# Tuning a nanobody against human DDX59

The target is a domain of human DDX59, a probable ATP-dependent RNA helicase. The site is a mostly helical surface with adjoining loops, where hydrophobic patches sit among lysines and acidic residues.

Target sequence: NVRQIILWVEDPAKKKKLFEILNDKKLFKPPVLVFVDCKLGADLLSEAVQKITGLKSISIHSEKSQIERKNILKGLLEGDYEVVVSTGVLGRGLDLISVRLVVNFDMPSSMDEYVHQIGRVGRLGQNGTAITFINNNSKRLFWDIAKRVKPTGSILPPQLLNSP

Starting nanobody (VHH): QVQLQESGGGLVQPGSSLRLSCAASGFTFDLYKMHWVRQAPGKGPEWVSSIKTSGGDTNYATSVKGRFSISRDNPSKTLYLQMNSLRPEDSAVYYCARYGYDTGYYELSGFDYRGQGTQVTVSS

Predicted complex (target, then binder):
């Protein structure tokens, strides 16, 4: 019940692609969960989303205090945030939140992490979409991604399929 | 190429109204919160107003609140500033702006001032 979309996006184009996804009325179903590699990156990208688009955006990661994380979780449940940018350390309570769109801005470093991140979509029996940005920085995972996604019927990027 | 072209300025008397326009091209206008910024001679830029992508959620500097109204028309890729009850201290070059993101991996690159602006002069 999770549609897995893999997009070939070079690093300089990732922000633009994210903003396009967030403006796509067929895909954008808030709240949207965006995964990145680093804590400072989560803070910076969340600010960029808010200032570029005006969408209510917040970051969450392990360097947020317990009080901050609790307040963010409460705000998320009350509809205060449209986009949450995280390093994958979502904290207690986020497992209860149903999201319909996940964007892996950064491809996770392992397939186990990929599976955990896309598993945030479609909870409570709802269908959802996981979009993952990939390029040569994740070449070691190309076979594993193709093996997992190809049976779902999603079209994979030619650059991934033609990689030596 | 991001392009922003302001127009509608002029020389007017105190208490007059003007409507500024900003024509945008070279980017997906609908994705961007838009801003008006003004700069008087010898002073730094002063933020005036902002508007979210959908045209709602407008914000204004204290100095213009109640007198200025920001709006946008996404199909025509145009941003507007209706300026009423103009005062001499409103005299400035007015720019429309958006935040940039063309450099860096995650971060903003600051305001993009892409046009020459439009001069508003309010004098008796």
């Amino acid at each position: 019940n999770v549609r897995q979309i893999i997009l070939w996006v070079e690093d300089p184009a990732k922000k633009k692609k994210l903003f396009e996804i967030l403006n796509d009325k067929k895909l954008f179903k808030p709240p949207v969960l965006v995964f990145v590699d680093c804590k400072l990156g989560a803070d910076l990208l969340s600010e960029a989303v808010q200032k570029i688009t005006g969408l209510k955006s917040i970051s969450i990661h392990s360097e947020k205090s317990q009080i901050e994380r609790k307040n963010i979780l409460k705000g998320l449940l009350e509809g205060d945030y449209e986009v949450v940018v995280s390093t994958g350390v979502l904290g207690r309570g986020l497992d209860l939140i149903s999201v319909r769109l996940v964007v892996n801005f950064d491809m996770p470093s392992s397939m186990d992490e990929y599976v955990h991140q896309i598993g945030r979509v479609g909870r409570l029996g709802q269908n959802g979409t996981a979009i993952t940005f990939i390029n040569n920085n994740s070449k070691r995972l190309f076979w594993d991604i193709a093996k997992r996604v190809k049976p779902t019927g999603s079209i994979l990027p030619p650059q991934l399929l033609n990689s030596p | 190429q991001v392009q922003l072209q302001e127009s509608g300025g002029g020389l007017v008397q105190p208490g007059s109204s003007l409507r500024l326009s900003c024509a945008a091209s070279g980017f997906t206008f609908d994705l961007y919160k838009m801003h008006w910024v003004r700069q008087a001679p010898g002073k730094g830029p002063e933020w005036v107003s902002s508007i979210k992508t959908s045209g709602g959620d407008t914000n204004y500097a204290t100095s213009v609140k109640g007198r200025f109204s920001i709006s946008r028309d996404n199909p025509s890729k145009t941003l507007y500033l209706q300026m009423n009850s103009l005062r001499p201290e409103d005299s400035a070059v007015y720019y429309c702006a958006r935040y940039g993101y063309d450099t860096g991996y995650y971060e903003l690159s600051g305001f993009d001032y892409r046009g020459q602006g439009t001069q508003v002069t309010v004098s008796s």

Every structure and outcome here comes from computational prediction of the interface, and none is measured. Numbering is sequential along each chain, with no antibody scheme applied, and all mutations are in the binder.

## 1. K52A+T103D

Following K52A+T103D, the complex shows impaired predicted binding. In the starting binder, CDR2 Lys52 hydrogen-bonds to the backbone of target Gly54, and the backbone of CDR3 Thr103 bonds to target Lys15. The variant cannot be placed reliably, so contacts don't tell us which mutation hurts. The start remains the working design.

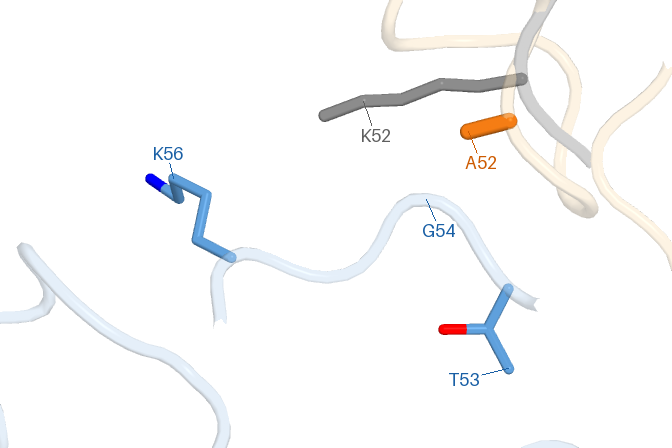
K52A, with the old side chain in gray, the new one in orange, and target Thr53, Gly54 and Lys56 in blue. Dashes in these pictures mark polar contacts in a single prediction; the description keeps to bonds found in a majority of the models.

## 2. L31H+K52R+T103S

The binder with L31H+K52R+T103S is predicted to outbind the working design. In CDR1, Leu31 rests against target Glu20 and Asn23, whereas His31 keeps only Asn23 and adds a backbone hydrogen bond to it. Arg52 trades the hydrogen bond to target Gly54 for packing against Leu55 and a salt bridge with Glu82. Ser103 preserves the backbone bond to target Lys15.

Arginine's longer reach plausibly helps, though its effect isn't isolated. All three mutations carry forward.

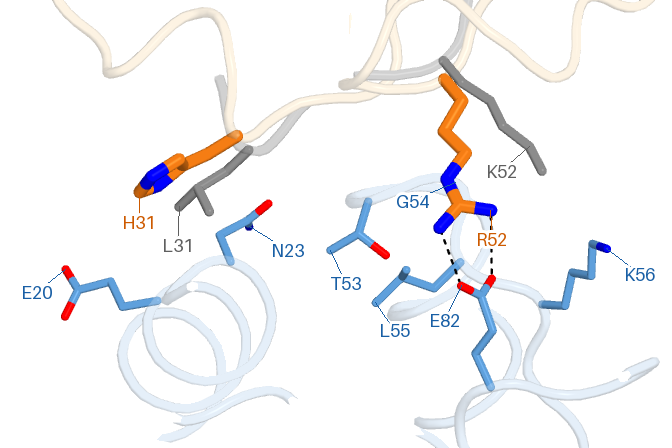
L31H and K52R with nearby target residues, including Glu20, Asn23, Gly54, Leu55 and Glu82.

## 3. Y99H+S103T

With Y99H+S103T, the modelled binder appears to hold the target far less tightly. CDR3 Tyr99 lies against target Lys51 in the working design, but the variant has no trustworthy pose. Since Thr103 makes the same backbone bond in the start as Ser103 does, losing the larger ring at 99 is the likelier cause. Neither mutation is kept.

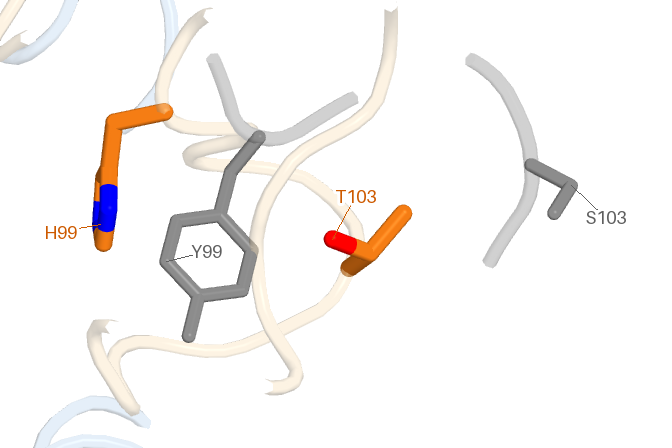
Y99H and S103T, with the parent binder overlaid on the new pose and no target residues drawn.

## 4. K33E+L108V

Following K33E+L108V, computed binding is severely impaired. Beforehand, CDR1 Lys33 touches target Lys51 and Gly54 and pairs backbones with Ile52, while CDR3 Leu108 covers target Ala48, Lys51 and Ile52. The new geometry is uncertain. Valine may be too short for that helical patch, or glutamate may be costly to bury, and the pair is dropped.

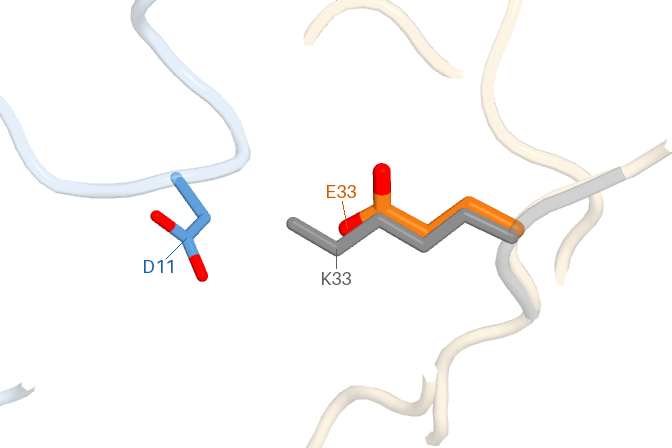
K33E and target Asp11, with the parent binder superimposed on the new pose.

## 5. H31N+R52K+S103T

The binder with H31N+R52K+S103T is expected to underperform the working design by a wide margin. These mutations replace the residues contacting target Asn23, Glu82 and Lys15, and no dependable pose emerges. Positions 52 and 103 return to their starting residues, so the Glu82 salt bridge is probably lost, and Asn31 may offer less packing surface than histidine or leucine. The working design stands.

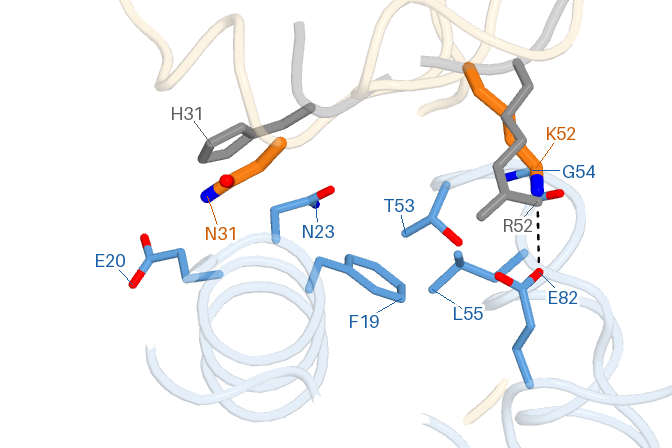
R52K and H31N with target residues including Phe19, Asn23, Gly54 and Glu82.

## 6. H31D+R52K+S103T

With H31D+R52K+S103T, the binder appears much weaker in the prediction. The same contacts are at stake, and placement is again unreliable. Aspartate could also be repelled by target Glu20, but neutral asparagine fares badly in the same background, so charge needn't be the explanation. This set is also discarded.

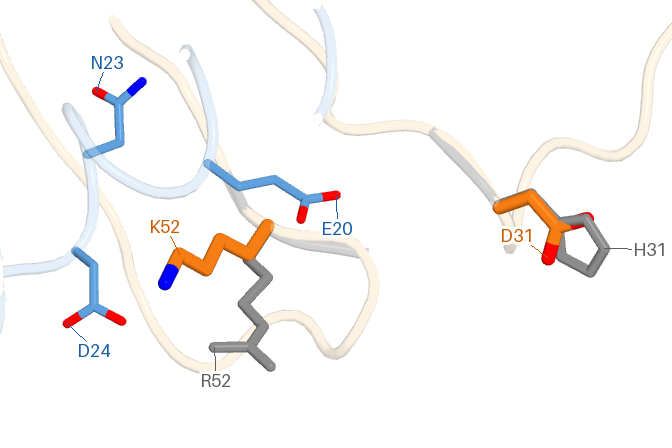
R52K and H31D with target Glu20, Asn23 and Asp24, the parent binder overlaid on the new pose.

## 7. K33A+Y105R

Following K33A+Y105R, the complex shows greatly improved predicted binding. CDR3 Tyr105 hydrogen-bonds to target Lys14 and Asp106. Arg105 instead forms salt bridges with target Asp37 and Asp106, a good match for this acidic cluster despite the positive Lys14 nearby.

Ala33 keeps the backbone pairing with target Ile52 and now touches target Thr53 in place of Lys51 and Gly54. Binder Thr53 also gains a backbone hydrogen bond with that same target threonine. On the other side of the ledger, Arg52 leaves target Leu55, and binder Asp57 approaches the like-charged target Glu82.

Both charge pairing and a closer backbone fit may contribute, and both mutations join the working design.

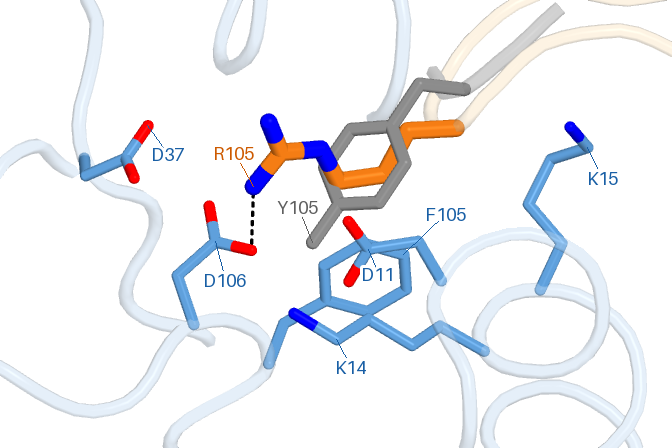
Y105R among target Asp11, Lys14, Lys15, Asp37, Phe105 and Asp106.

## 8. T53L

The binder with T53L is predicted to underperform the working design. In CDR2, Leu53 retains both the backbone bond and the packing with target Thr53. Binder Asp102 even gains a salt bridge to target Lys15, and Asp57 moves away from target Glu82. These contacts don't explain the decline, though extra bulk beside paired backbones might. Threonine stays.

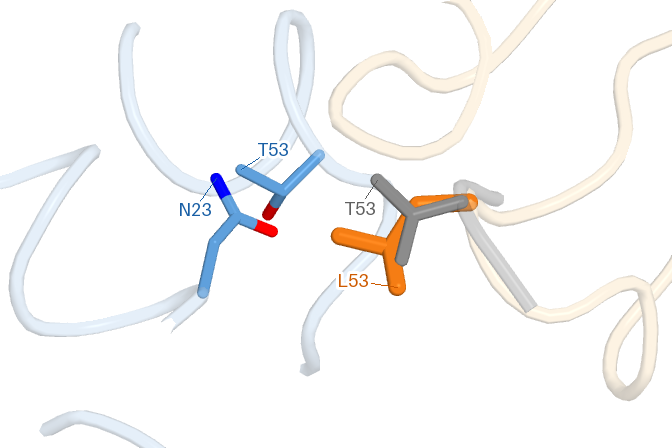
T53L beside target Asn23 and Thr53.

## 9. T53S

With T53S, the modelled binder appears to bind about as tightly. Ser53 keeps the backbone pairing with target Thr53 and swaps packing for another hydrogen bond to that residue's backbone. Salt bridges form from binder Asp57 to target Lys56 and from binder Asp102 to target Lys15, yet bring no net benefit, perhaps because water competes for them. The working design is unchanged.

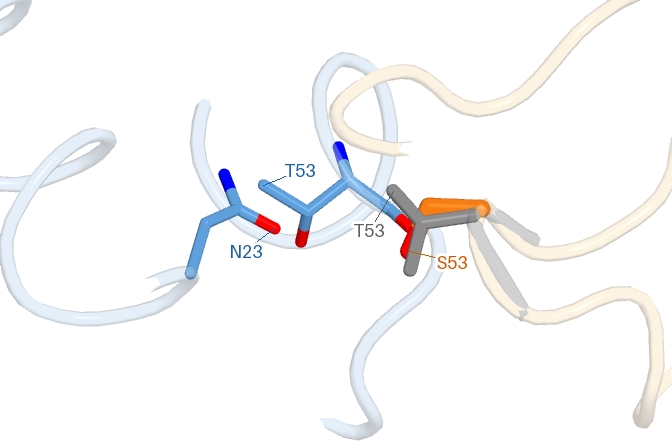
T53S beside target Asn23 and Thr53.

## 10. Y106L

Following Y106L, computed binding falls sharply. CDR3 Tyr106 occupies a pocket lined by target Val36, Cys38, Gly41, Leu44, Leu45 and Phe105, and hydrogen-bonds to target Asp37 and Asp106. Leu106 yields no credible pose. This single mutation suggests that hydrophobicity alone is insufficient and that the pocket needs the ring, the hydroxyl or both. Tyrosine is retained.

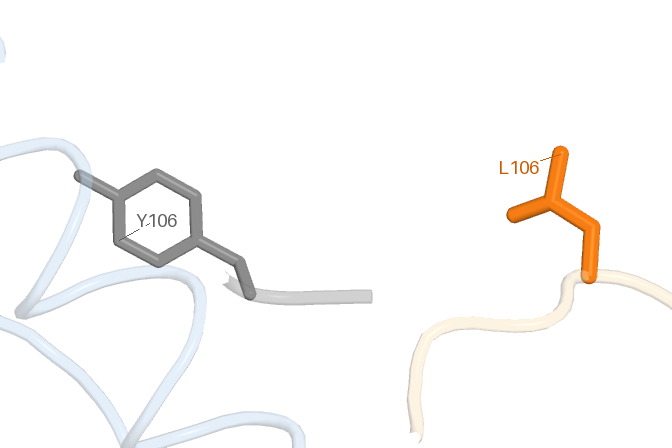
Y106L, with the parent binder overlaid on the new pose and no target residues drawn.

## 11. T53G

The binder with T53G is expected to outbind the working design. Gly53 gives up packing against target Thr53 but keeps the backbone bond, and Ala33 also loses touch with that threonine. Meanwhile, Arg52 gains a hydrogen bond to the backbone of target Gly54 and recovers its contact with Leu55. Glycine's small size or flexibility may let CDR2 settle more closely. T53G carries forward.

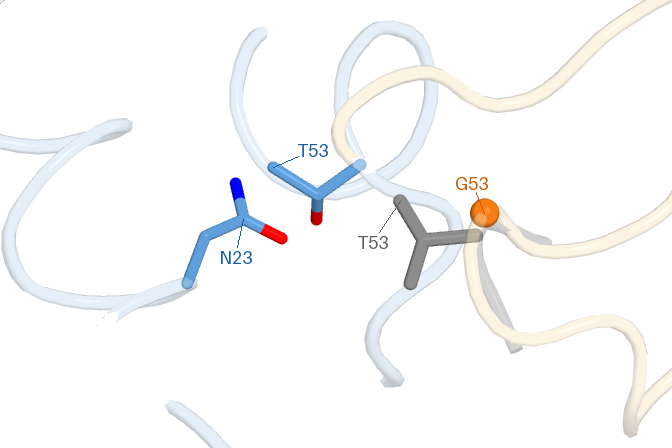
T53G beside target Asn23 and Thr53.

## 12. Y101N+S103W

With Y101N+S103W, the binder appears to bind less tightly in the model. CDR3 Tyr101 spans target Lys15, Lys16, Phe19 and Ile52. Asn101 keeps only Lys16 and Ile52, adding a backbone bond with Lys16, while Trp103 merely preserves the backbone bond to Lys15.

Binder His31 and Tyr32 pick up target Phe19, but Gly53 loses its backbone bond and Arg105 leaves target Phe105. Reduced aromatic packing or added bulk could be responsible, and neither mutation is kept.

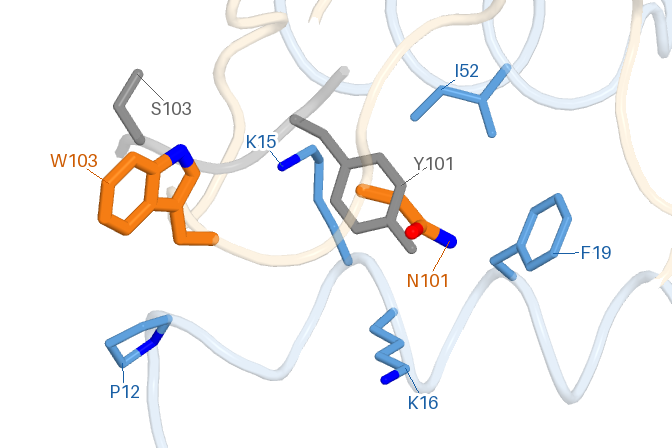
Y101N and S103W with target Pro12, Lys15, Lys16, Phe19 and Ile52.

## 13. Y99I+R105K+Y106D

Following Y99I+R105K+Y106D, predicted binding is heavily impaired. In the working design, Tyr99 contacts target Lys51 and Ile52, Arg105 bridges target Asp11, Asp37 and Asp106, and Tyr106 fills its pocket. The new contacts cannot be trusted. Aspartate is an obvious suspect in a hydrophobic pocket edged with acids, but the other mutations may contribute. All three are dropped.

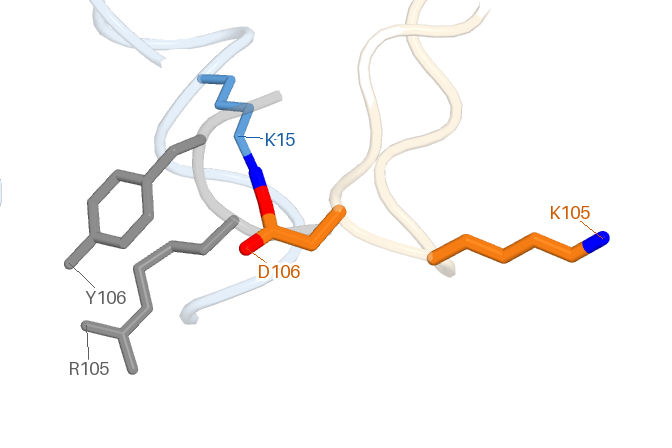
Y106D and R105K with target Lys15, the parent binder superimposed on the new pose.

## 14. Y99E+E107I

The binder with Y99E+E107I is computed to fall far short of the working design. It loses the Tyr99 ring along with CDR3 Glu107, which touches target Leu44 and bonds through its backbone to target Lys15. No reliable pose results, and the pair is rejected. Every variant replacing Tyr99 does much worse, although none changes it alone.

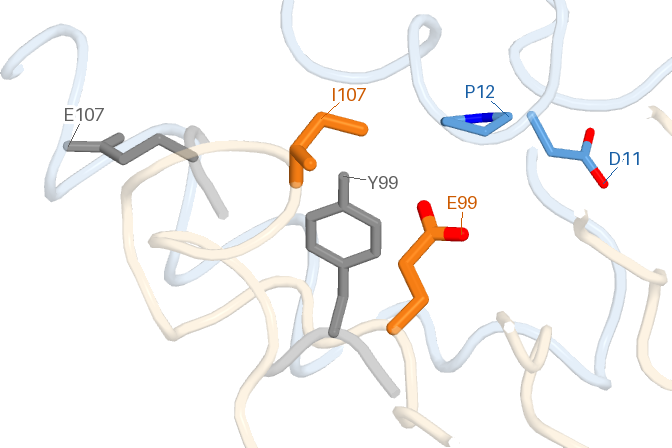
Y99E and E107I with target Asp11 and Pro12, the parent binder overlaid on the new pose.

## What the predictions favor

The best design overall carries L31H+K33A+K52R+T53G+T103S+Y105R. Its interface is confidently modelled, and its predicted binding is far better than the start's.

Final sequence: QVQLQESGGGLVQPGSSLRLSCAASGFTFDHYAMHWVRQAPGKGPEWVSSIRGSGGDTNYATSVKGRFSISRDNPSKTLYLQMNSLRPEDSAVYYCARYGYDSGRYELSGFDYRGQGTQVTVSS

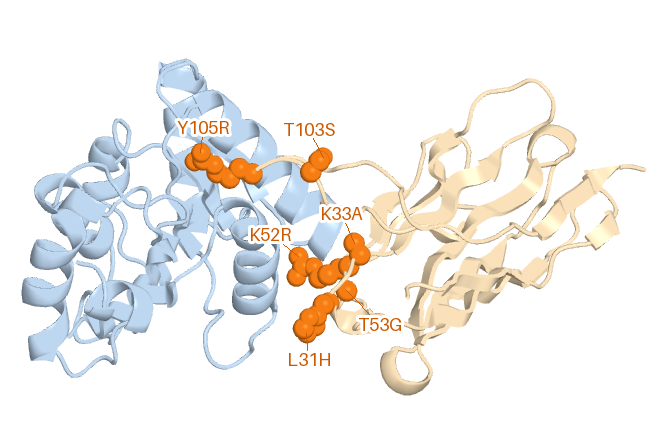
The whole final complex, with the target pale blue, the binder pale orange, and side chains differing from the start as orange spheres.

The predictions favor a binder anchored by CDR3. Tyr106 in the hydrophobic pocket has the most direct support. Combined mutations also point to arginine at 105 facing the target's aspartates, tyrosines at 99 and 101, and leucine at 108 against the helices. Binder positions 103, 104 and 107 hold target Lys15 through their backbones.

Along target residues 52 to 55, the models favor close backbone pairing, with glycine at binder position 53 and probably a small residue at 33. Arg52 reaching target Glu82 and His31 beside target Asn23 complete the preferred set, though neither is tested alone.

The changes to avoid are bulk at binder position 53 and smaller or acidic replacements for Tyr99, Tyr101 and Tyr106. Extra salt bridges alone don't guarantee better predicted binding.